Editing a nanobody against a bacterial RNase H type-1 domain

A helical arginine was the only positively charged residue at the site, amid asparagines, serines, leucines and tyrosines. It belonged to the target, a bacterial RNase H type-1 domain-containing protein, of which the sequence used may be a single domain. Every structure and binding effect described here was computed, and none was measured.

Target sequence: MNFIIYTDGASRGNPGQSACGIVIQSPDGVIWVQDGKYLGITTNNVAEYHAVLWACQRLISDFTKHLPTSVEFRLDSLLLASQLSGKYKVKNANLQVLHQQIKELEKNLGQVTYNYTPRANNFLADKMANMVLDKQLSA

Starting nanobody (VHH): QVQLQESGGGLVQAGGSLRLSCAASGNIRRNDEFGWYRQAPGKEREFVAAINYDGDSLYADSVKGRFTISRDNAKNTVYLQMNSLKPEDTAVYYCASINTDYWGQGTQVTVSS

The predicted pose of the binder on its target:
Amino acid sequence: MNFIIYTDGASRGNPGQSACGIVIQSPDGVIWVQDGKYLGITTNNVAEYHAVLWACQRLISDFTKHLPTSVEFRLDSLLLASQLSGKYKVKNANLQVLHQQIKELEKNLGQVTYNYTPRANNFLADKMANMVLDKQLSA
Amino acid sequence: QVQLQESGGGLVQAGGSLRLSCAASGNIRRNDEFGWYRQAPGKEREFVAAINYDGDSLYADSVKGRFTISRDNAKNTVYLQMNSLKPEDTAVYYCASINTDYWGQGTQVTVSS
Repeated sequence: MNFIIYTDGASRGNPGQSACGIVIQSPDGVIWVQDGKYLGITTNNVAEYHAVLWACQRLISDFTKHLPTSVEFRLDSLLLASQLSGKYKVKNANLQVLHQQIKELEKNLGQVTYNYTPRANNFLADKMANMVLDKQLSA
Repeated sequence: QVQLQESGGGLVQAGGSLRLSCAASGNIRRNDEFGWYRQAPGKEREFVAAINYDGDSLYADSVKGRFTISRDNAKNTVYLQMNSLKPEDTAVYYCASINTDYWGQGTQVTVSS
């Protein structure tokens, strides 16, 4: 089964209150997962990595009868897409841990790619992350 | 909305150096990524370099080792230090807010042999 995944991390401050958002869909545009998750205090880049990690976990847990053959991640960060593609070295120790966890989970996902997408095309993942933050910070 | 203004372009001899500046203003978020693209006459616009808030950078292979991107977060200004310039580097250089798709007007760099 082929998946397209939009991910976004959001932070109110860097570091600050943070959340991530994910959208897991088929290439024909059917949305299977549209969700957000509060992360606590962290950085923008850590939140972005958590979004990717969480999407991998959801693919493994929620789609056991529809094994992935390809997964295309779409990120609105050129630098993070390049890091996850192996084209740029991850220097930050916290990001290295998350990067390693993501690479381990990729072994269950068939062919995985990471591509940059403009922020306007990542609207729904951004919305999911910000809705979680808005709810968390107004409570 | 982000507004971008480039400066520092000009004419330089091969082997020389130039420093481009890009002043960013407007609604700038900390997760905004900035970069430089260039377009030579009759060619497609091509990626040169990118930088994020934390100073992580990415370079096109053609400029790696010769160009350095940097940013001053307090001034919302992005720089491109261009060393060992070649005639092939002749182009209009554009500053971009990459992940929000805003662009400057461009600055001409001409490298003479």

Residues were numbered sequentially along each chain, not by an antibody scheme, and CDR1 to CDR3 denote the binder's variable loops. Each mutant was made from, and compared with, the best design so far, called the incumbent.

1. Ser57 to Phe, in CDR2, left predicted affinity about the same. A small hydroxyl side chain became a large aromatic one, but the model could not reliably place either the starting design or the mutant on the target. Ser57 stayed.

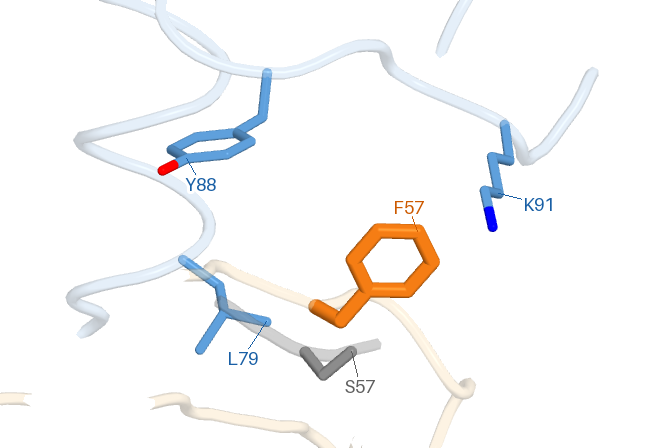
Ser57 to Phe near target Leu79, Tyr88 and Lys91, with the old side chain gray, the new one orange and target residues blue. Only one of the repeated predictions is pictured each time, with dashes for its possible hydrogen bonds; a bond that most other predictions lack is treated as absent in the text.

2. Asn99 to Leu, in CDR3, made the nanobody less likely to bind, by the model. Leucine is close to asparagine in size, but its side chain cannot form hydrogen bonds. A preference for polarity here was only a guess, since neither design had a dependable position on the target. The edit was dropped.

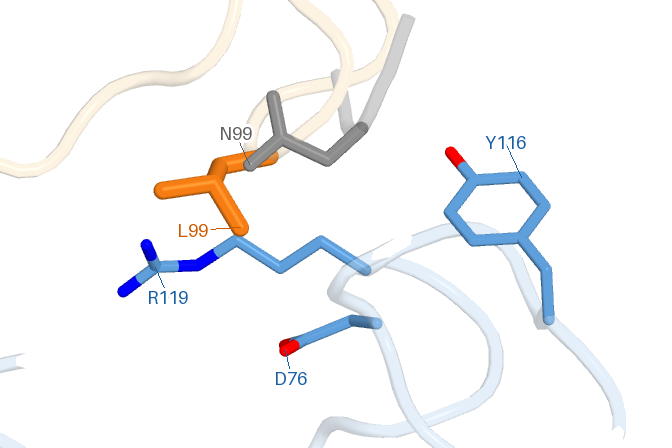
Asn99 to Leu, with target Asp76, Tyr116 and Arg119.

3. With Glu33 to Ala, in CDR1, predicted affinity decreased. The edit removed a carboxylate and most of the side chain's reach, either of which may have been useful. The binding geometry was still too uncertain to identify a lost partner, and the starting design remained the incumbent.

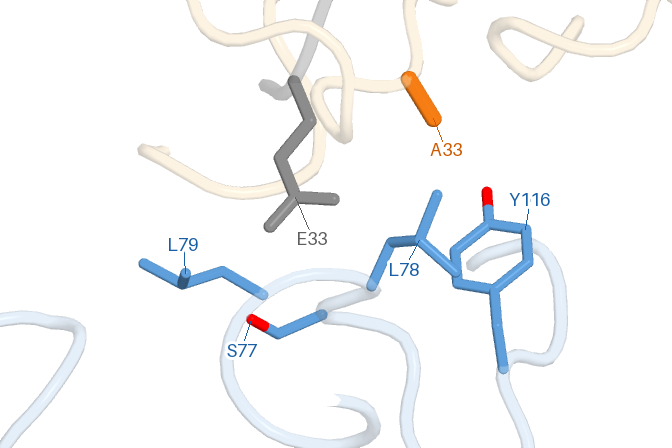
Glu33 to Ala, with target Ser77, Leu78, Leu79 and Tyr116.

4. Asp54 to Glu and Leu58 to Met, in CDR2, came with Asn99 to Gln, in CDR3, and the modelled interface improved. The binder now took up a defined position. Its Glu54 hydrogen-bonded to target Asn14 and Asn45 and to the backbone of Asn44 and Asn45. Binder Met58 lay against target Leu79, Ser82 and Tyr88, a largely nonpolar patch suited to a flexible hydrophobic chain. Binder Gln99 hydrogen-bonded to the backbone of target Asp76 and rested against Arg119. Each new side chain was longer than the old, so reach may have helped, though no edit could be credited separately. All three were carried forward.

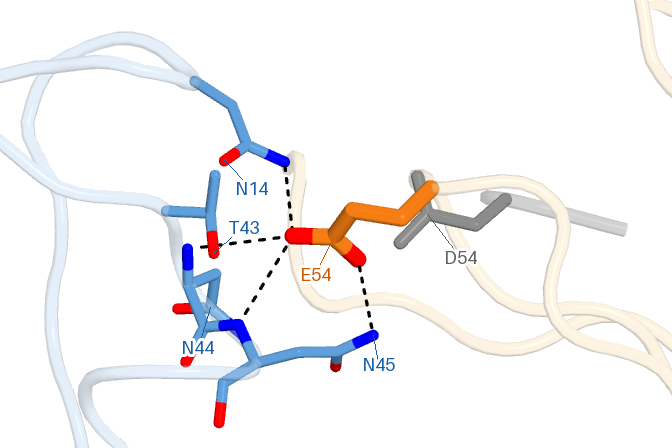
Asp54 to Glu, with target Asn14, Thr43, Asn44 and Asn45.

5. Arg29 to Pro and Glu33 to Ile, in CDR1, together with Tyr53 to Phe, in CDR2, were predicted to be severely damaging. The mutant no longer docked convincingly and was discarded. In the incumbent, Glu33 had hydrogen-bonded to target Ser77 and the Leu78 backbone, which an isoleucine side chain cannot do. Binder Tyr53 had leaned on target Asn14, and binder Arg29 had sat near the like charge of target Arg119. Losing the glutamate's bonds plausibly outweighed any relief from repulsion, but proline's rigidity or the missing tyrosine hydroxyl could also have contributed.

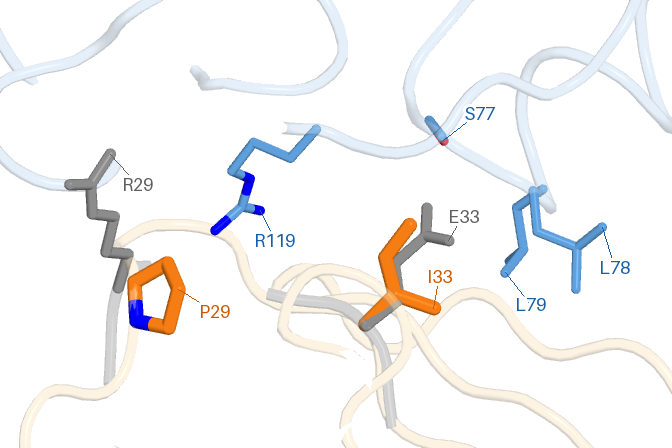
Glu33 to Ile and Arg29 to Pro, overlaid on the earlier design's pose, with target Ser77, Leu78, Leu79 and Arg119.

6. Combining Arg30 to Ile, in CDR1, with Tyr53 to Lys and Tyr59 to Ser, in CDR2, decreased predicted affinity. Binder Arg30 and Tyr53 had rested on the target loop at Gly13 and Asn14, respectively, while binder Tyr59 had grazed target Tyr88. The mutant could not be placed with confidence. A weaker hold on that loop was one possible cause, but the edits could not be separated, and none was kept.

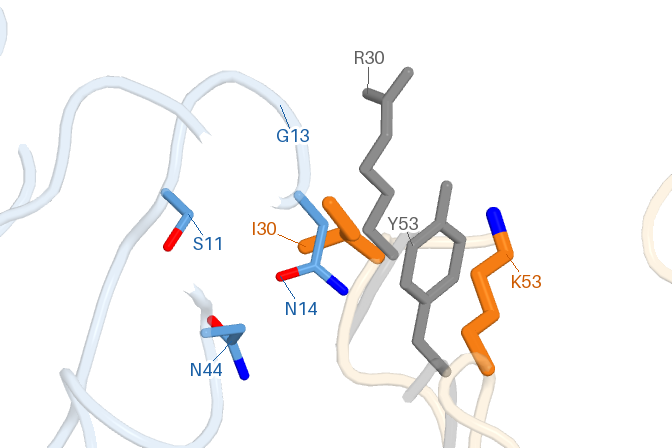
Arg30 to Ile and Tyr53 to Lys, with target Ser11, Gly13, Asn14 and Asn44.

7. Tyr59 to Gln, in CDR2, was predicted to be tolerated, with no clear gain. Either side chain only brushed target Tyr88, suggesting that the binder's ring did little. Elsewhere, binder Arg30 gained contact with target Asn14, while hydrogen bonds from binder Asn52 to target Asn45 and from binder Glu54 to target Asn14 disappeared. The incumbent stood.

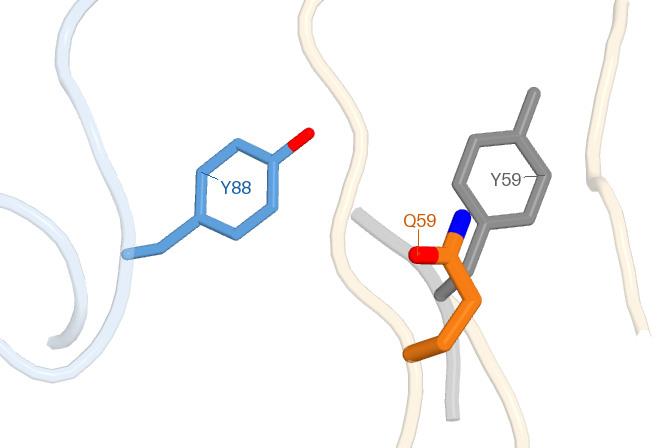
Tyr59 to Gln, with target Tyr88.

8. Asn52 to Gly, in CDR2, increased predicted affinity. The asparagine's hydrogen bond to target Asn45 was lost, and glycine made only glancing contact with target Leu79, but binder Asn31 now settled against target Asn44. Removing the side chain may have let the loops fit more comfortably, although the contacts did not establish this. The mutant became the incumbent.

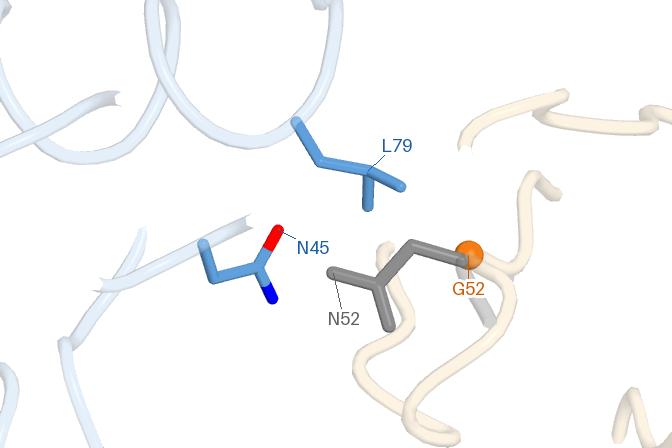
Asn52 to Gly, with target Asn45 and Leu79.

9. After Gln99 to Asp, in CDR3, the modelled interface deteriorated. Aspartate formed a salt bridge with target Arg119 but gave up glutamine's packing against target Asp76 and the hydrogen bond to its backbone. Binder Asn31 also lost contact with target Asn44. The new charge pair apparently did not repay these losses, and an acid near Asp76 may have carried its own cost. Gln99 was retained.

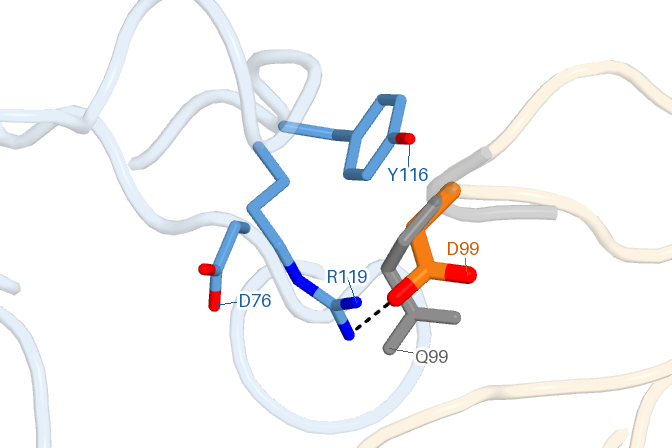
Gln99 to Asp, with target Asp76, Tyr116 and Arg119.

10. Asp56 to Lys, in CDR2, made the nanobody far less likely to bind, by the model. Aspartate had hydrogen-bonded to target Asn45, whereas the mutant had no trustworthy binding geometry. Lysine reversed the charge, added length and replaced a hydrogen-bond acceptor with a donor. Any of these could have upset the fit, and Asp56 stayed.

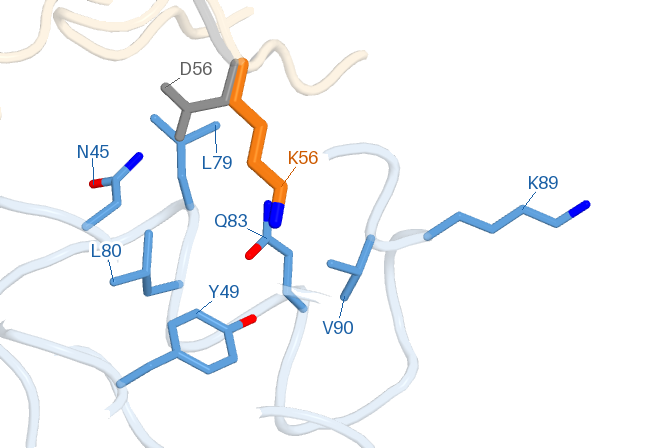
Asp56 to Lys, overlaid on the earlier design's pose, with target residues including Asn45, Tyr49, Leu80 and Lys89.

11. Glu33 to Asp, in CDR1, sharply decreased predicted affinity. The shorter acid still hydrogen-bonded to target Ser77 and the Leu78 backbone and still touched Leu79, but it no longer packed against Ser77. Binder Glu54 gained a hydrogen bond to target Thr43, while binder Asp32 lost its salt bridge to target Arg119. Keeping the same bonds with less reach may have pulled CDR1 out of position. Charge alone was evidently insufficient, and Glu33 was kept.

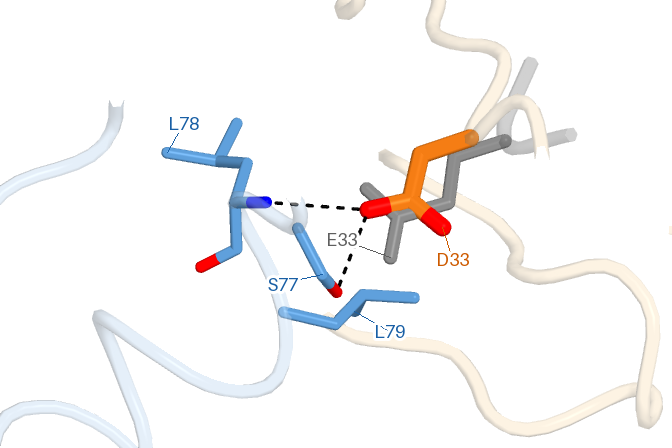
Glu33 to Asp, with target Ser77, Leu78 and Leu79.

12. Gln99 to Phe, in CDR3, was predicted to be highly damaging. Phenylalanine lay against target Asp76 and Arg119, and its backbone hydrogen-bonded to that of Arg119, but the bond to the Asp76 backbone was gone. In CDR1, Asn31 lost its hydrogen bond and Asp32 its salt bridge to target Arg119, and binder Arg30 left target Gly13. The bulky ring seemed to disturb the way both loops shared the target arginine. It was not adopted.

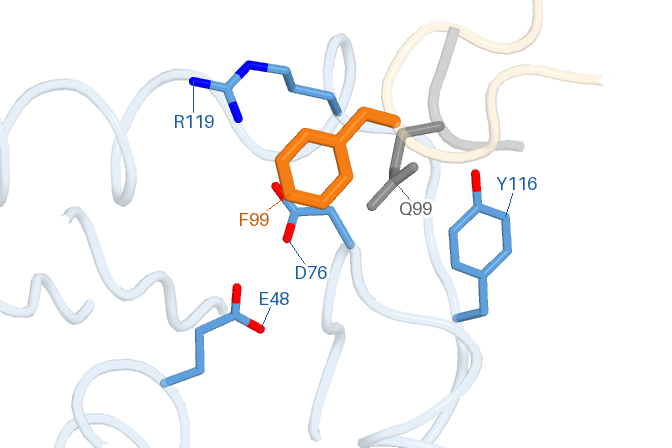
Gln99 to Phe, with target Glu48, Asp76, Tyr116 and Arg119.

13. Ile98 to Asp, in CDR3, gave a mutant less likely to bind, by the model. Isoleucine had packed against target Leu78 and Tyr116, with a backbone hydrogen bond to the latter. Aspartate instead paired with target Arg119, and the binder shifted. Its Arg30 left target Gly13 and formed salt bridges with Asp8 and Asp76, close to the like charge of Arg119. Binder Asn31 and Asp32 lost their bonds to that arginine. The new salt bridges appeared a poor exchange for the hydrophobic contact and the CDR1 bonds, and Ile98 remained.

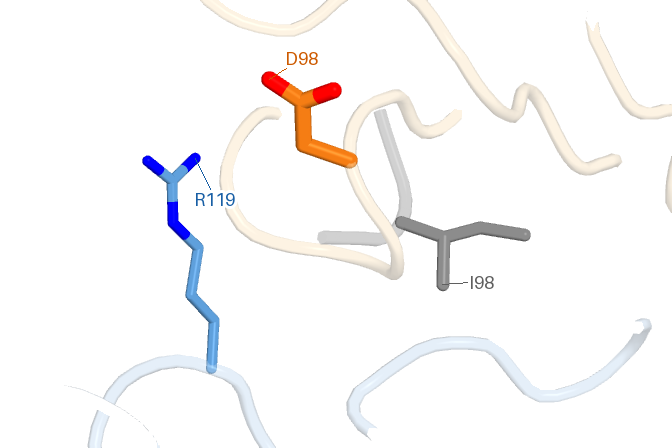
Ile98 to Asp, with the old binder overlaid on the new pose and target Arg119 drawn.

14. Tyr59 to Gln, tried again in a CDR2 that now carried Gly52, was predicted to be advantageous. Contact with target Tyr88 remained marginal, but binder Arg30 gained a backbone hydrogen bond to target Asn14, and this time no contacts were lost. The benefit therefore looked indirect. The contrast with mutant 7 suggested that the edit's value depended on the residue at binder position 52. Gln59 was carried forward.

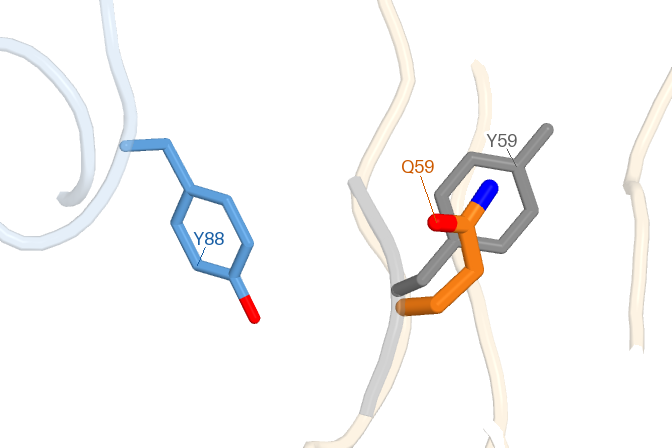
Tyr59 to Gln, shown beside target Tyr88.

15. With Ile98 to Met, in CDR3, the modelled interface deteriorated greatly. Methionine kept the contact with target Leu78 and the backbone hydrogen bond to Tyr116, but no longer packed against that tyrosine. Binder Gln99 gained contact with target Asp76, while binder Arg30 lost its backbone bond to target Asn14. Together with mutant 13, this suggested that isoleucine's compact, branched shape mattered as well as its hydrophobicity. The incumbent was unchanged.

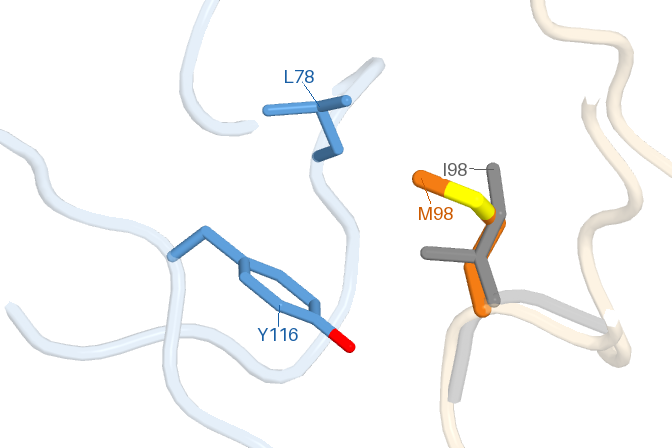
Ile98 to Met, with target Leu78 and Tyr116.

16. Tyr53 to Lys, in CDR2, now made alone, brought a large decrease in predicted affinity. Lysine still rested on target Asn14, but the backbone bond from binder Arg30 to that residue vanished, as did the contact between binder Asn31 and target Asn44. The flat, rigid ring may have supported neighbouring CDR1 in a way that a flexible, charged chain could not. Tyr53 stayed.

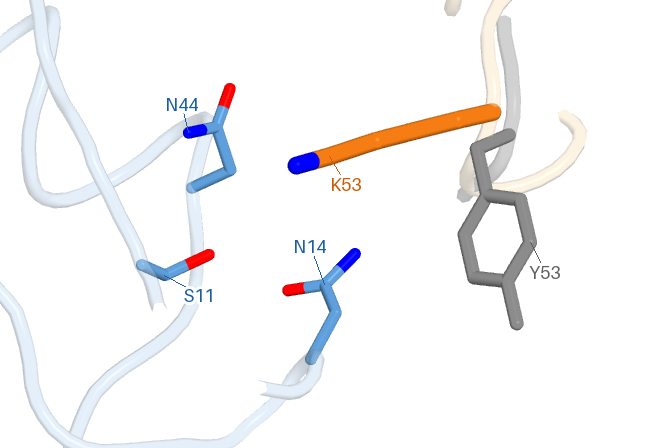
Tyr53 to Lys, with target Ser11, Asn14 and Asn44.

17. Asn31 to Tyr, in CDR1, left the nanobody much less likely to bind, by the model. Tyrosine preserved the contact with target Asn44 but not the hydrogen bond to Arg119, and binder Arg30 again lost its backbone bond to target Asn14. A small amide could engage both Asn44 and Arg119, whereas the ring was probably too large to do so. The edit was rejected.

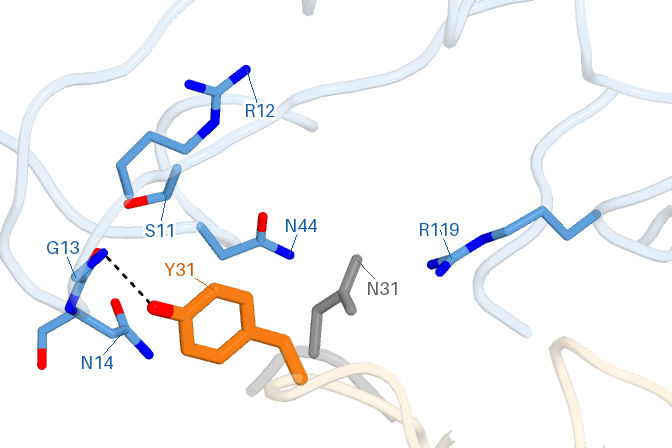
Asn31 to Tyr, with target residues including Gly13, Asn14, Asn44 and Arg119.

18. Arg29 to Lys, Asn31 to Gly and Asp32 to Gly, all in CDR1, were together predicted to be damaging. Lys29 and Gly32 had no persistent target contact, and Gly31 only skimmed target Asn14 and Asn44. The loop thus shed its repulsion with target Arg119, but also its hydrogen bond and salt bridge there. Binder Arg30 and Glu54 lost their hold on target Asn14. New contacts from binder Glu33 and Phe47 to target Leu78, and a hydrogen bond from binder Gln99 to target Asp76, apparently fell short of compensating. No single edit could be blamed, and none was kept.

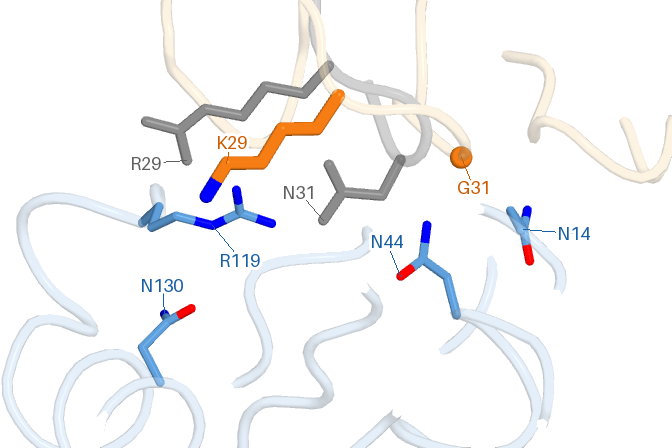
Asn31 to Gly and Arg29 to Lys, with target Asn14, Asn44, Arg119 and Asn130.

The best design overall was mutant 14, carrying Asn52 to Gly, Asp54 to Glu, Leu58 to Met, Tyr59 to Gln and Asn99 to Gln. By the model, it was far more likely to bind than the starting nanobody, although confidence in its interface was moderate.

Final sequence: QVQLQESGGGLVQAGGSLRLSCAASGNIRRNDEFGWYRQAPGKEREFVAAIGYEGDSMQADSVKGRFTISRDNAKNTVYLQMNSLKPEDTAVYYCASIQTDYWGQGTQVTVSS

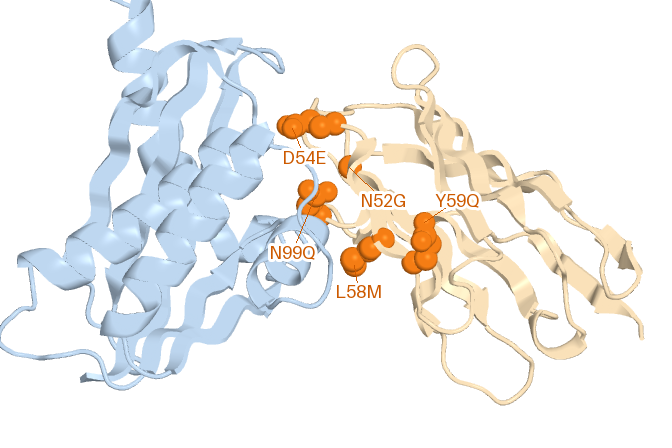
The whole final complex, with the target pale blue, the binder pale orange and side chains that differ from the start as orange spheres.

Around target Arg119, the predictions favored polar partners from two binder loops: a small amide at 31, an acid at 32 and glutamine at 99. Aromatic rings at 31 or 99 were strongly disfavored, and an acid at 98 or 99 lowered predicted affinity despite forming a salt bridge.

On the target's nonpolar patches, they favored branched Ile98 against Leu78 and Tyr116, and flexible Met58 across Leu78, Leu79, Ser82 and Tyr88. Alongside these, binder position 33 needed glutamate's full length at target Ser77 and the Leu78 backbone, since both alanine and aspartate fared worse.

At the target's asparagines, the favored design set Glu54 against Asn14, Asn44 and Asn45, Asp56 against Asn45, and Tyr53 against Asn14. Lysine at binder position 53 or 56 was best avoided. Support for Glu54, Met58 and Asp32 came from contacts and combined edits, as none was edited alone. At the margins, the predictions favored glycine at 52 and, once that was present, glutamine at 59. Even conservative edits were disfavored when they disturbed the contacts of CDR1 with target Asn14 or Arg119.